# Fitting a minibinder to a bacterial enamine/imine deaminase

The surface covered by this 63-residue minibinder is formed mainly by helices and adjoining loops of its target, a bacterial enamine/imine deaminase. It mixes small, greasy, aromatic and charged side chains, and the binder meets it with its second and third helices.

Target sequence: MNSNHPVESPDAPKAIGPYSQAIECSPGRLLFLSGQIGINPVTGTVVTGGIEAETAQVLANLEAVLIAGGMAKWNVVKTTILLTDMADFGTVNQMYGEFFGEHRPARACFQVVALPKGALVEIEAIAAI

Starting binder: SDDERADEIADKMKDWSFKELAKVYAALTKLFFALRLAKGGKPGARFIKKVFRRVEKKMRALQ

All structures here, and all verdicts on whether binding strengthens, weakens or holds, are computed rather than measured. Each candidate is made from the reference, meaning the best design so far, and compared with it.

## 1. What does Y25D do in helix 2?

Predicted affinity rises sharply with Y25D, and this candidate becomes the reference. Binder Tyr25 lies against target Glu63, Lys73 and Trp74, whereas aspartate gives up that packing and forms a salt bridge with Lys73. Binder Thr29 also switches its hydrogen bond from target Glu63 to Lys73. Satisfying the lysine seems to outweigh placing an acid near Glu63.

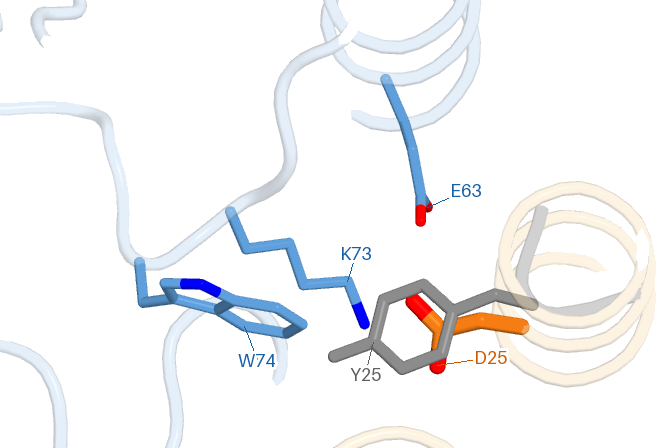
Y25D, with the old side chain in gray, the new one in orange, and target Glu63, Lys73 and Trp74 in blue. These views use one predicted model apiece and draw its polar contacts as dashes; some don't hold up in repeat predictions, and the text doesn't count them.

## 2. How does R53G fare in helix 3?

With R53G, predicted affinity falls. Binder Arg53 sits near the like charge of target Lys73, but it also hydrogen bonds to the target backbone at Glu98 and Phe99. Glycine makes no lasting contact, suggesting that those bonds are worth more than the repulsion costs.

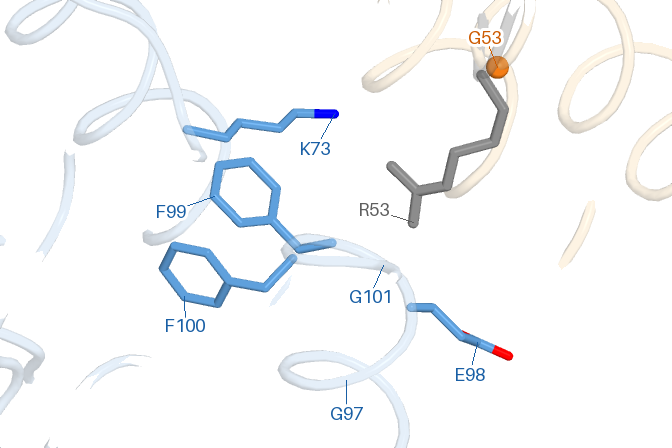
R53G beside target Lys73, Glu98 and Phe99.

## 3. What follows the charge reversal E56R?

E56R brings a steep fall in predicted affinity. On helix 3, binder Glu56 pairs with target Lys73 and rests on Trp74. Arginine keeps the tryptophan contact and reaches the backbone of target Glu98 and Phe99, while binder Arg53 loses its bond to Glu98. Turning attraction to Lys73 into repulsion is probably the main cost.

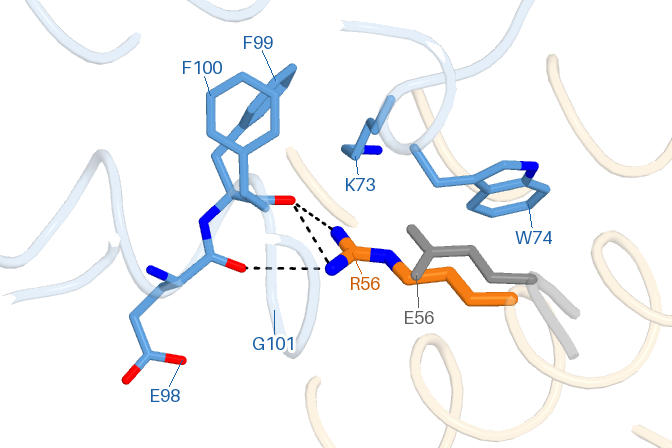
E56R among target Lys73, Trp74, Glu98 and Phe99.

## 4. What about a neutral amide, E56Q?

Predicted affinity falls with E56Q, though less than with arginine. Glutamine still touches target Trp74, but the salt bridge to Lys73 disappears, as do binder Arg53's bonds to the target backbone. Because glutamine and glutamate are similar in size, the charge is likely what counts.

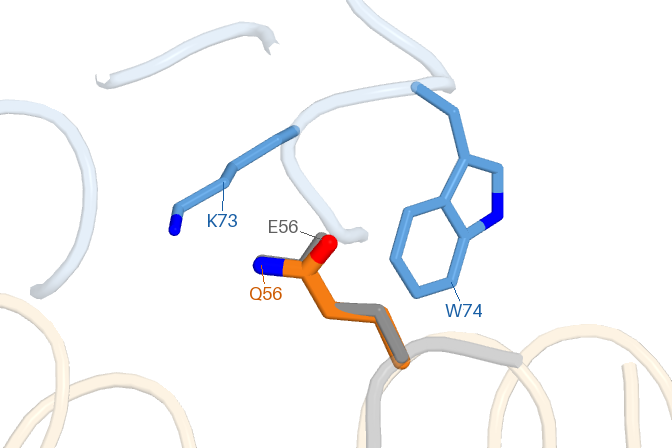
E56Q next to target Lys73 and Trp74.

## 5. Does L37Q make a difference?

L37Q leaves predicted affinity about where it was, and the reference stays. Leucine and glutamine both lean on target Glu52 from this spot on helix 2, so the contact apparently does not require a hydrophobic side chain.

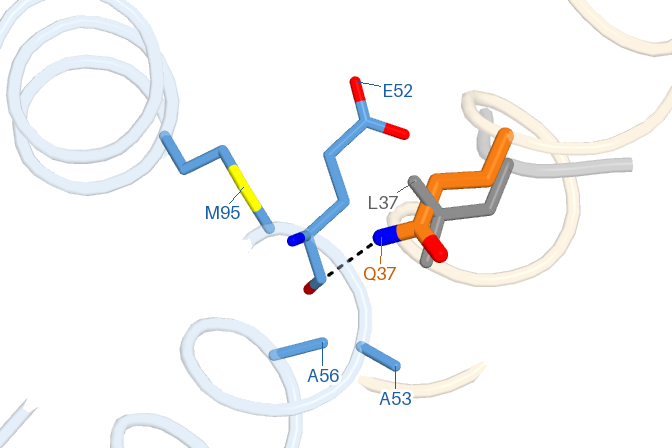
L37Q with target Glu52, Ala53, Ala56 and Met95.

## 6. How does an aromatic ring do in R53Y?

Predicted affinity falls a long way with R53Y. Tyrosine settles against target Gly101 but lacks arginine's hydrogen bonds to the backbone of Glu98 and Phe99. Glycine lacks them too, and the contacts do not clearly explain why the ring costs more.

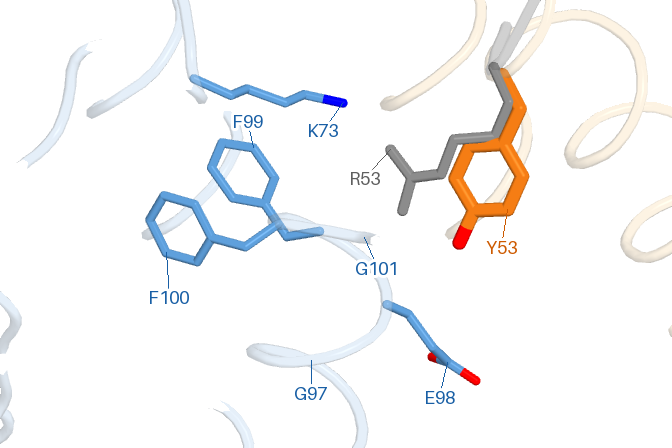
R53Y near target Glu98, Phe99 and Gly101.

## 7. What happens with F32N?

F32N causes a large fall in predicted affinity. Binder Phe32, on helix 2, lies against target Glu98, which the smaller asparagine only grazes. Binder Phe33 and Arg36 also lose their packing on that glutamate, so the ring may support a whole cluster of contacts.

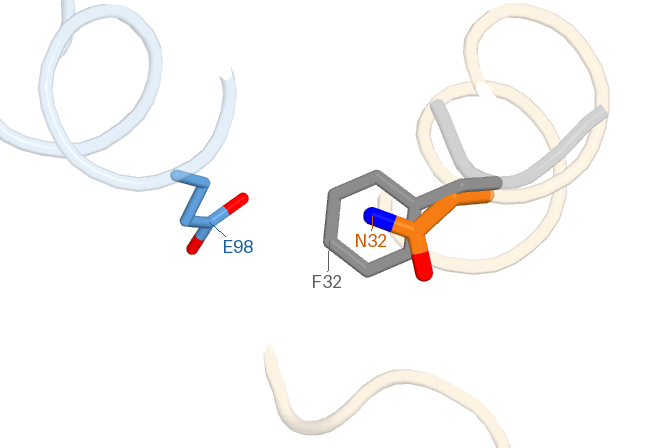
F32N opposite target Glu98.

## 8. What does a positive charge do in L37K?

Predicted affinity holds roughly steady with L37K, which is not kept. Lysine touches target Glu52 as leucine does, without forming a salt bridge to it, although one appears between binder Lys49 and target Glu98. Neighbouring opposite charges do not necessarily pair up.

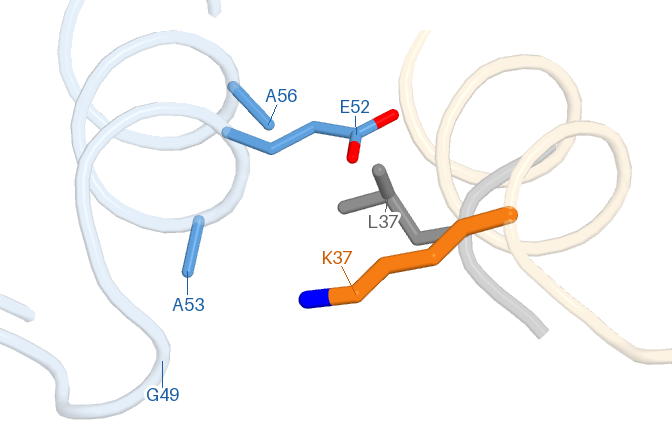
L37K beside target Gly49, Glu52, Ala53 and Ala56.

## 9. Where does F33N leave the design?

Under F33N, predicted affinity falls heavily. Binder Phe33 reaches from helix 2 to target Ala56, Leu59, Met95, Glu98 and Phe99, a largely hydrophobic patch. Asparagine retains only Ala56, and binder Arg36 loses its salt bridge to target Glu98. A small polar group presumably leaves this patch poorly covered.

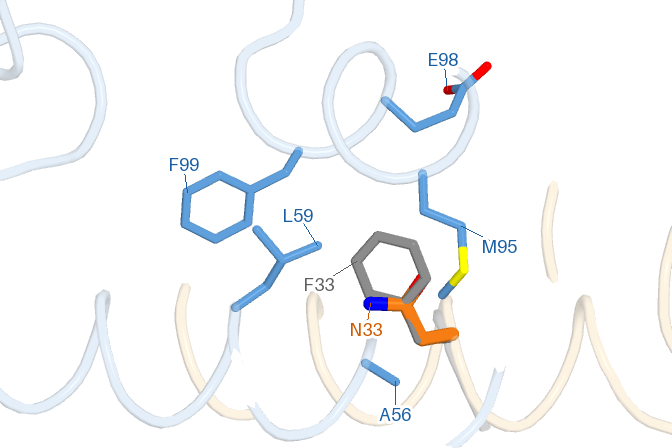
F33N among target Ala56, Leu59, Met95, Glu98 and Phe99.

## 10. How does R53A compare?

Predicted affinity falls with R53A. Like glycine, alanine loses the bonds to the backbone of target Glu98 and Phe99 and finds no stable replacement. Alanine suits helices well, so the shared decline points to arginine's missing contacts more than to glycine's flexibility.

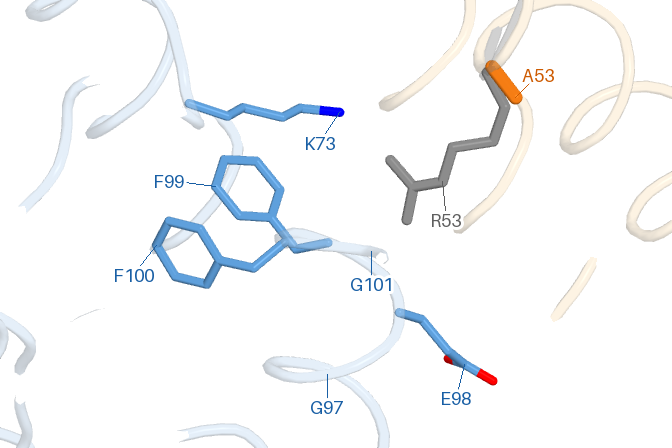
R53A with target Lys73, Glu98 and Phe99.

## 11. What comes of M59F?

The result of M59F is a sharp fall in predicted affinity. Binder Met59, near the end of helix 3, rests on target Trp74, and phenylalanine touches Ala72 as well. However, binder Phe18 shifts off Trp74 onto the adjacent target loop, and binder Thr29 loses its bond to target Lys73. The rigid ring may disturb a fit that flexible methionine allows.

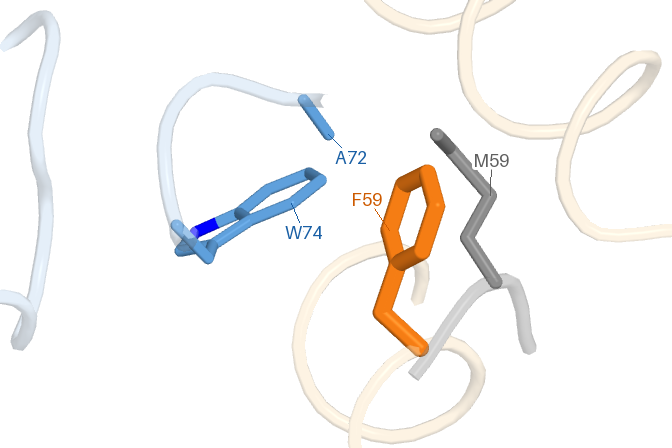
M59F against target Ala72 and Trp74.

## 12. What is the effect of D25S?

Predicted affinity falls when D25S is introduced. Serine hydrogen bonds to target Glu63 and removes the like charge beside it, but forfeits the salt bridge to Lys73. Both serine and tyrosine trail aspartate here, which suggests that the charge matters beyond simply being small.

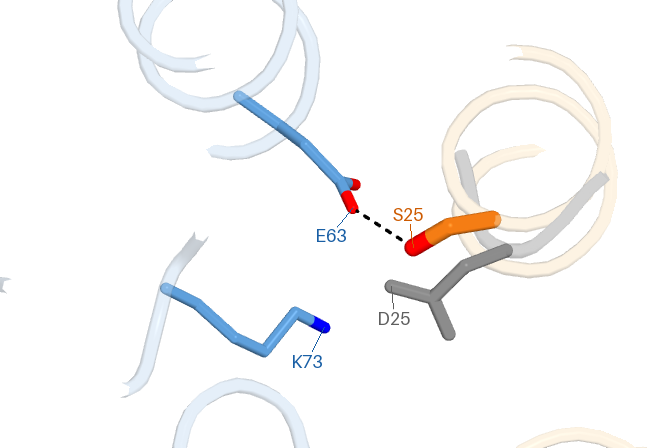
D25S near target Glu63 and Lys73.

## 13. How does T29K play out?

With T29K, predicted affinity falls steeply. Binder Thr29, on helix 2, hydrogen bonds to target Lys73 and touches Phe99. Lysine gains a salt bridge to target Glu63 but puts positive charge beside Lys73, which loses its pairing with binder Asp25. The new bridge seems a poor trade for that network.

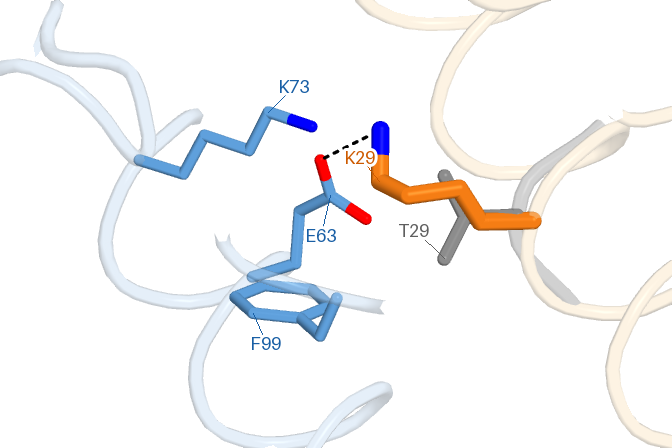
T29K among target Glu63, Lys73 and Phe99.

## 14. Does R60K shift anything?

Predicted affinity barely moves with R60K, so arginine stays. Both residues touch target Trp74 from the end of helix 3. Lysine adds a salt bridge to target Glu102 and a hydrogen bond to His103, perhaps worth little because water competes for such polar partners.

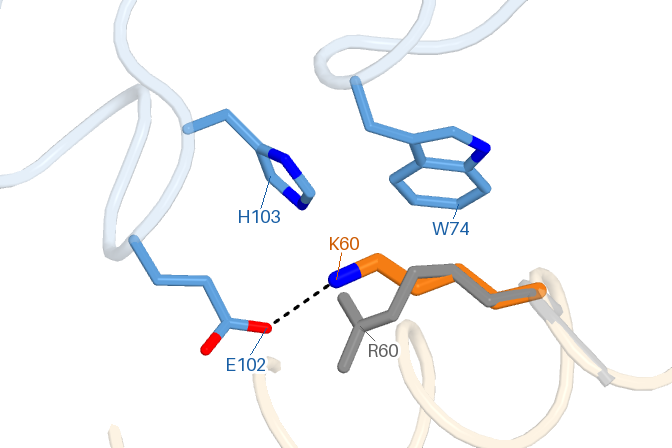
R60K beside target Trp74, Glu102 and His103.

## 15. And the opposite exchange, K49R?

K49R makes no appreciable difference to predicted affinity and is set aside. On helix 3, lysine and arginine each just brush target Glu98, leaving both charge and contacts much the same.

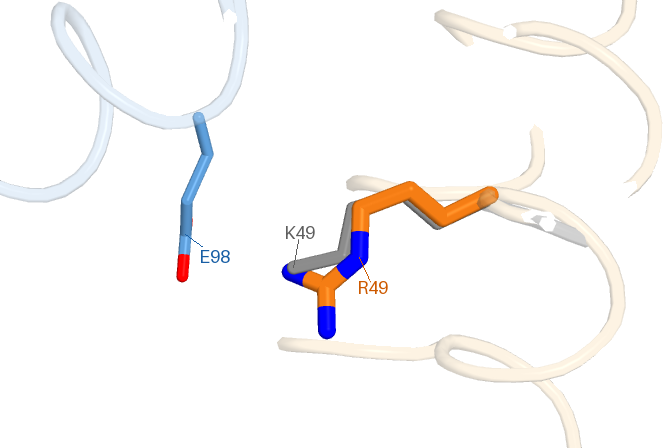
K49R near target Glu98.

## 16. What does a hydroxyl change in F33Y?

Predicted affinity stays about level with F33Y, and the reference keeps phenylalanine. Tyrosine still covers target Ala56, Leu59, Met95 and Phe99, adding hydrogen bonds to the backbone of the last two. Taken with the asparagine result, this suggests that the ring does most of the work.

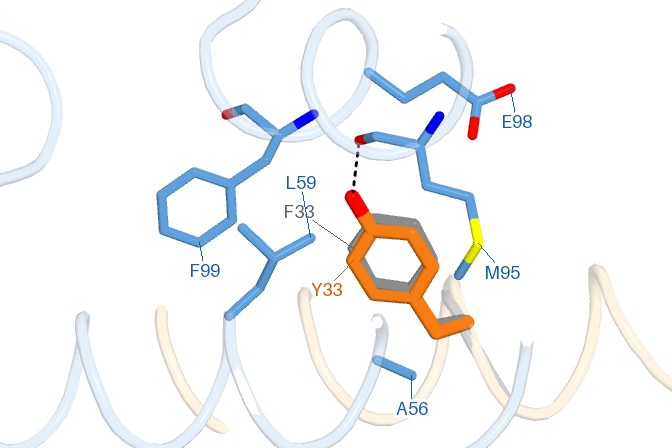
F33Y among target Ala56, Leu59, Met95 and Phe99.

## 17. How does A26L turn out?

Predicted affinity rises with A26L, which joins Y25D in the new reference. Binder Ala26, on helix 2, touches only target Glu63. Leucine also reaches Ala60, Ala64 and Ile67, and its backbone hydrogen bonds to Glu63. The gain plausibly comes from covering this nonpolar stretch, where the target's small alanines leave room for a larger side chain.

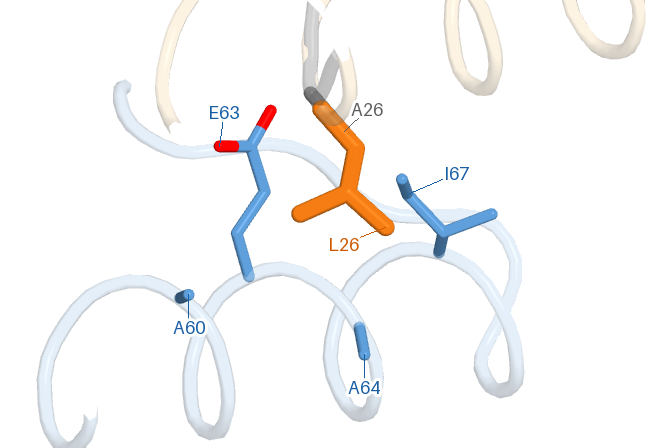
A26L against target Ala60, Glu63, Ala64 and Ile67.

## 18. What does F52Q do in helix 3?

F52Q produces a rise in predicted affinity and is carried into the reference. Binder Phe52 makes only glancing contact with target Lys73 and Glu98, and glutamine scarcely meets Lys73. Elsewhere, binder Lys49 gains a hydrogen bond to the backbone of target Glu98 while other bonds are lost. A polar residue may suit these charged surroundings, but the contacts offer no clear explanation.

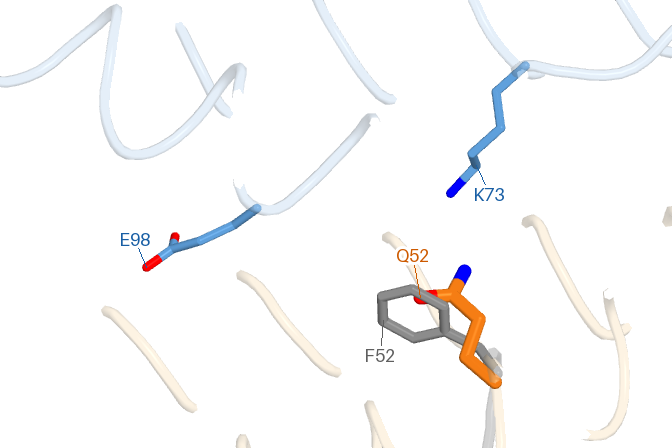
F52Q with target Lys73 and Glu98.

## 19. What about a negative charge there, Q52E?

Predicted affinity is essentially unchanged by Q52E, so glutamine remains. The binder's new glutamate forms a salt bridge with target Lys73, but binder Asp25 loses its own. The lysine appears to exchange one partner for another with no net benefit.

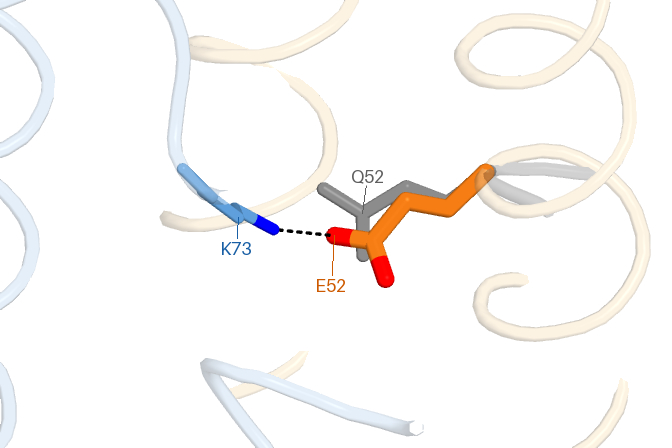
Q52E next to target Lys73.

## What does this target want from a binder?

The best design overall is Y25D+A26L+F52Q, with predicted affinity far above that of the start and a confidently modelled interface.

Final sequence: SDDERADEIADKMKDWSFKELAKVDLALTKLFFALRLAKGGKPGARFIKKVQRRVEKKMRALQ

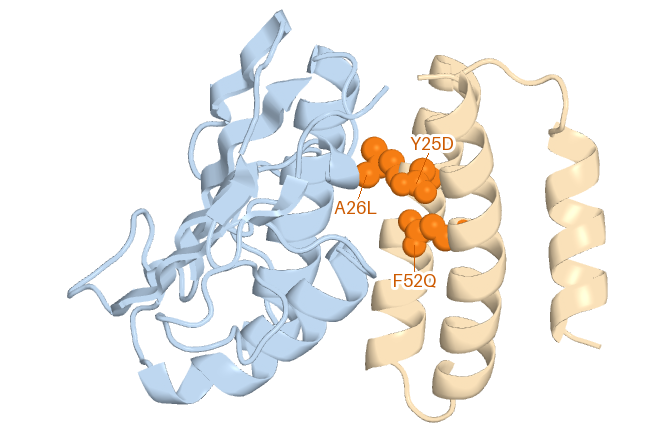
The final complex, with the target in pale blue, the binder in pale orange and the side chains of Y25D+A26L+F52Q as orange spheres.

The predictions favor acidic partners for target Lys73, supplied by binder Asp25 and Glu56, with threonine nearby at position 29. They argue against neutralizing either acid or placing positive charge at 29 or 56. At binder position 52, glutamine and glutamate do about equally well, and glutamine is preferred to phenylalanine.

For packing, they favor an aromatic ring at binder position 33 over target Ala56, Leu59, Met95 and Phe99, phenylalanine at 32 against target Glu98, and leucine at 26 across target Ala60, Ala64 and Ile67. Replacing either ring with a small amide is costly, as is exchanging binder Met59 for phenylalanine beside target Trp74.

Arginine is the preferred residue among those tried at binder position 53, although its bonds to the target backbone are not among the final model's main contacts. Binder positions 37, 49 and 60 look more forgiving: predicted affinity holds with leucine, glutamine or lysine at 37, and with either lysine or arginine at the other two.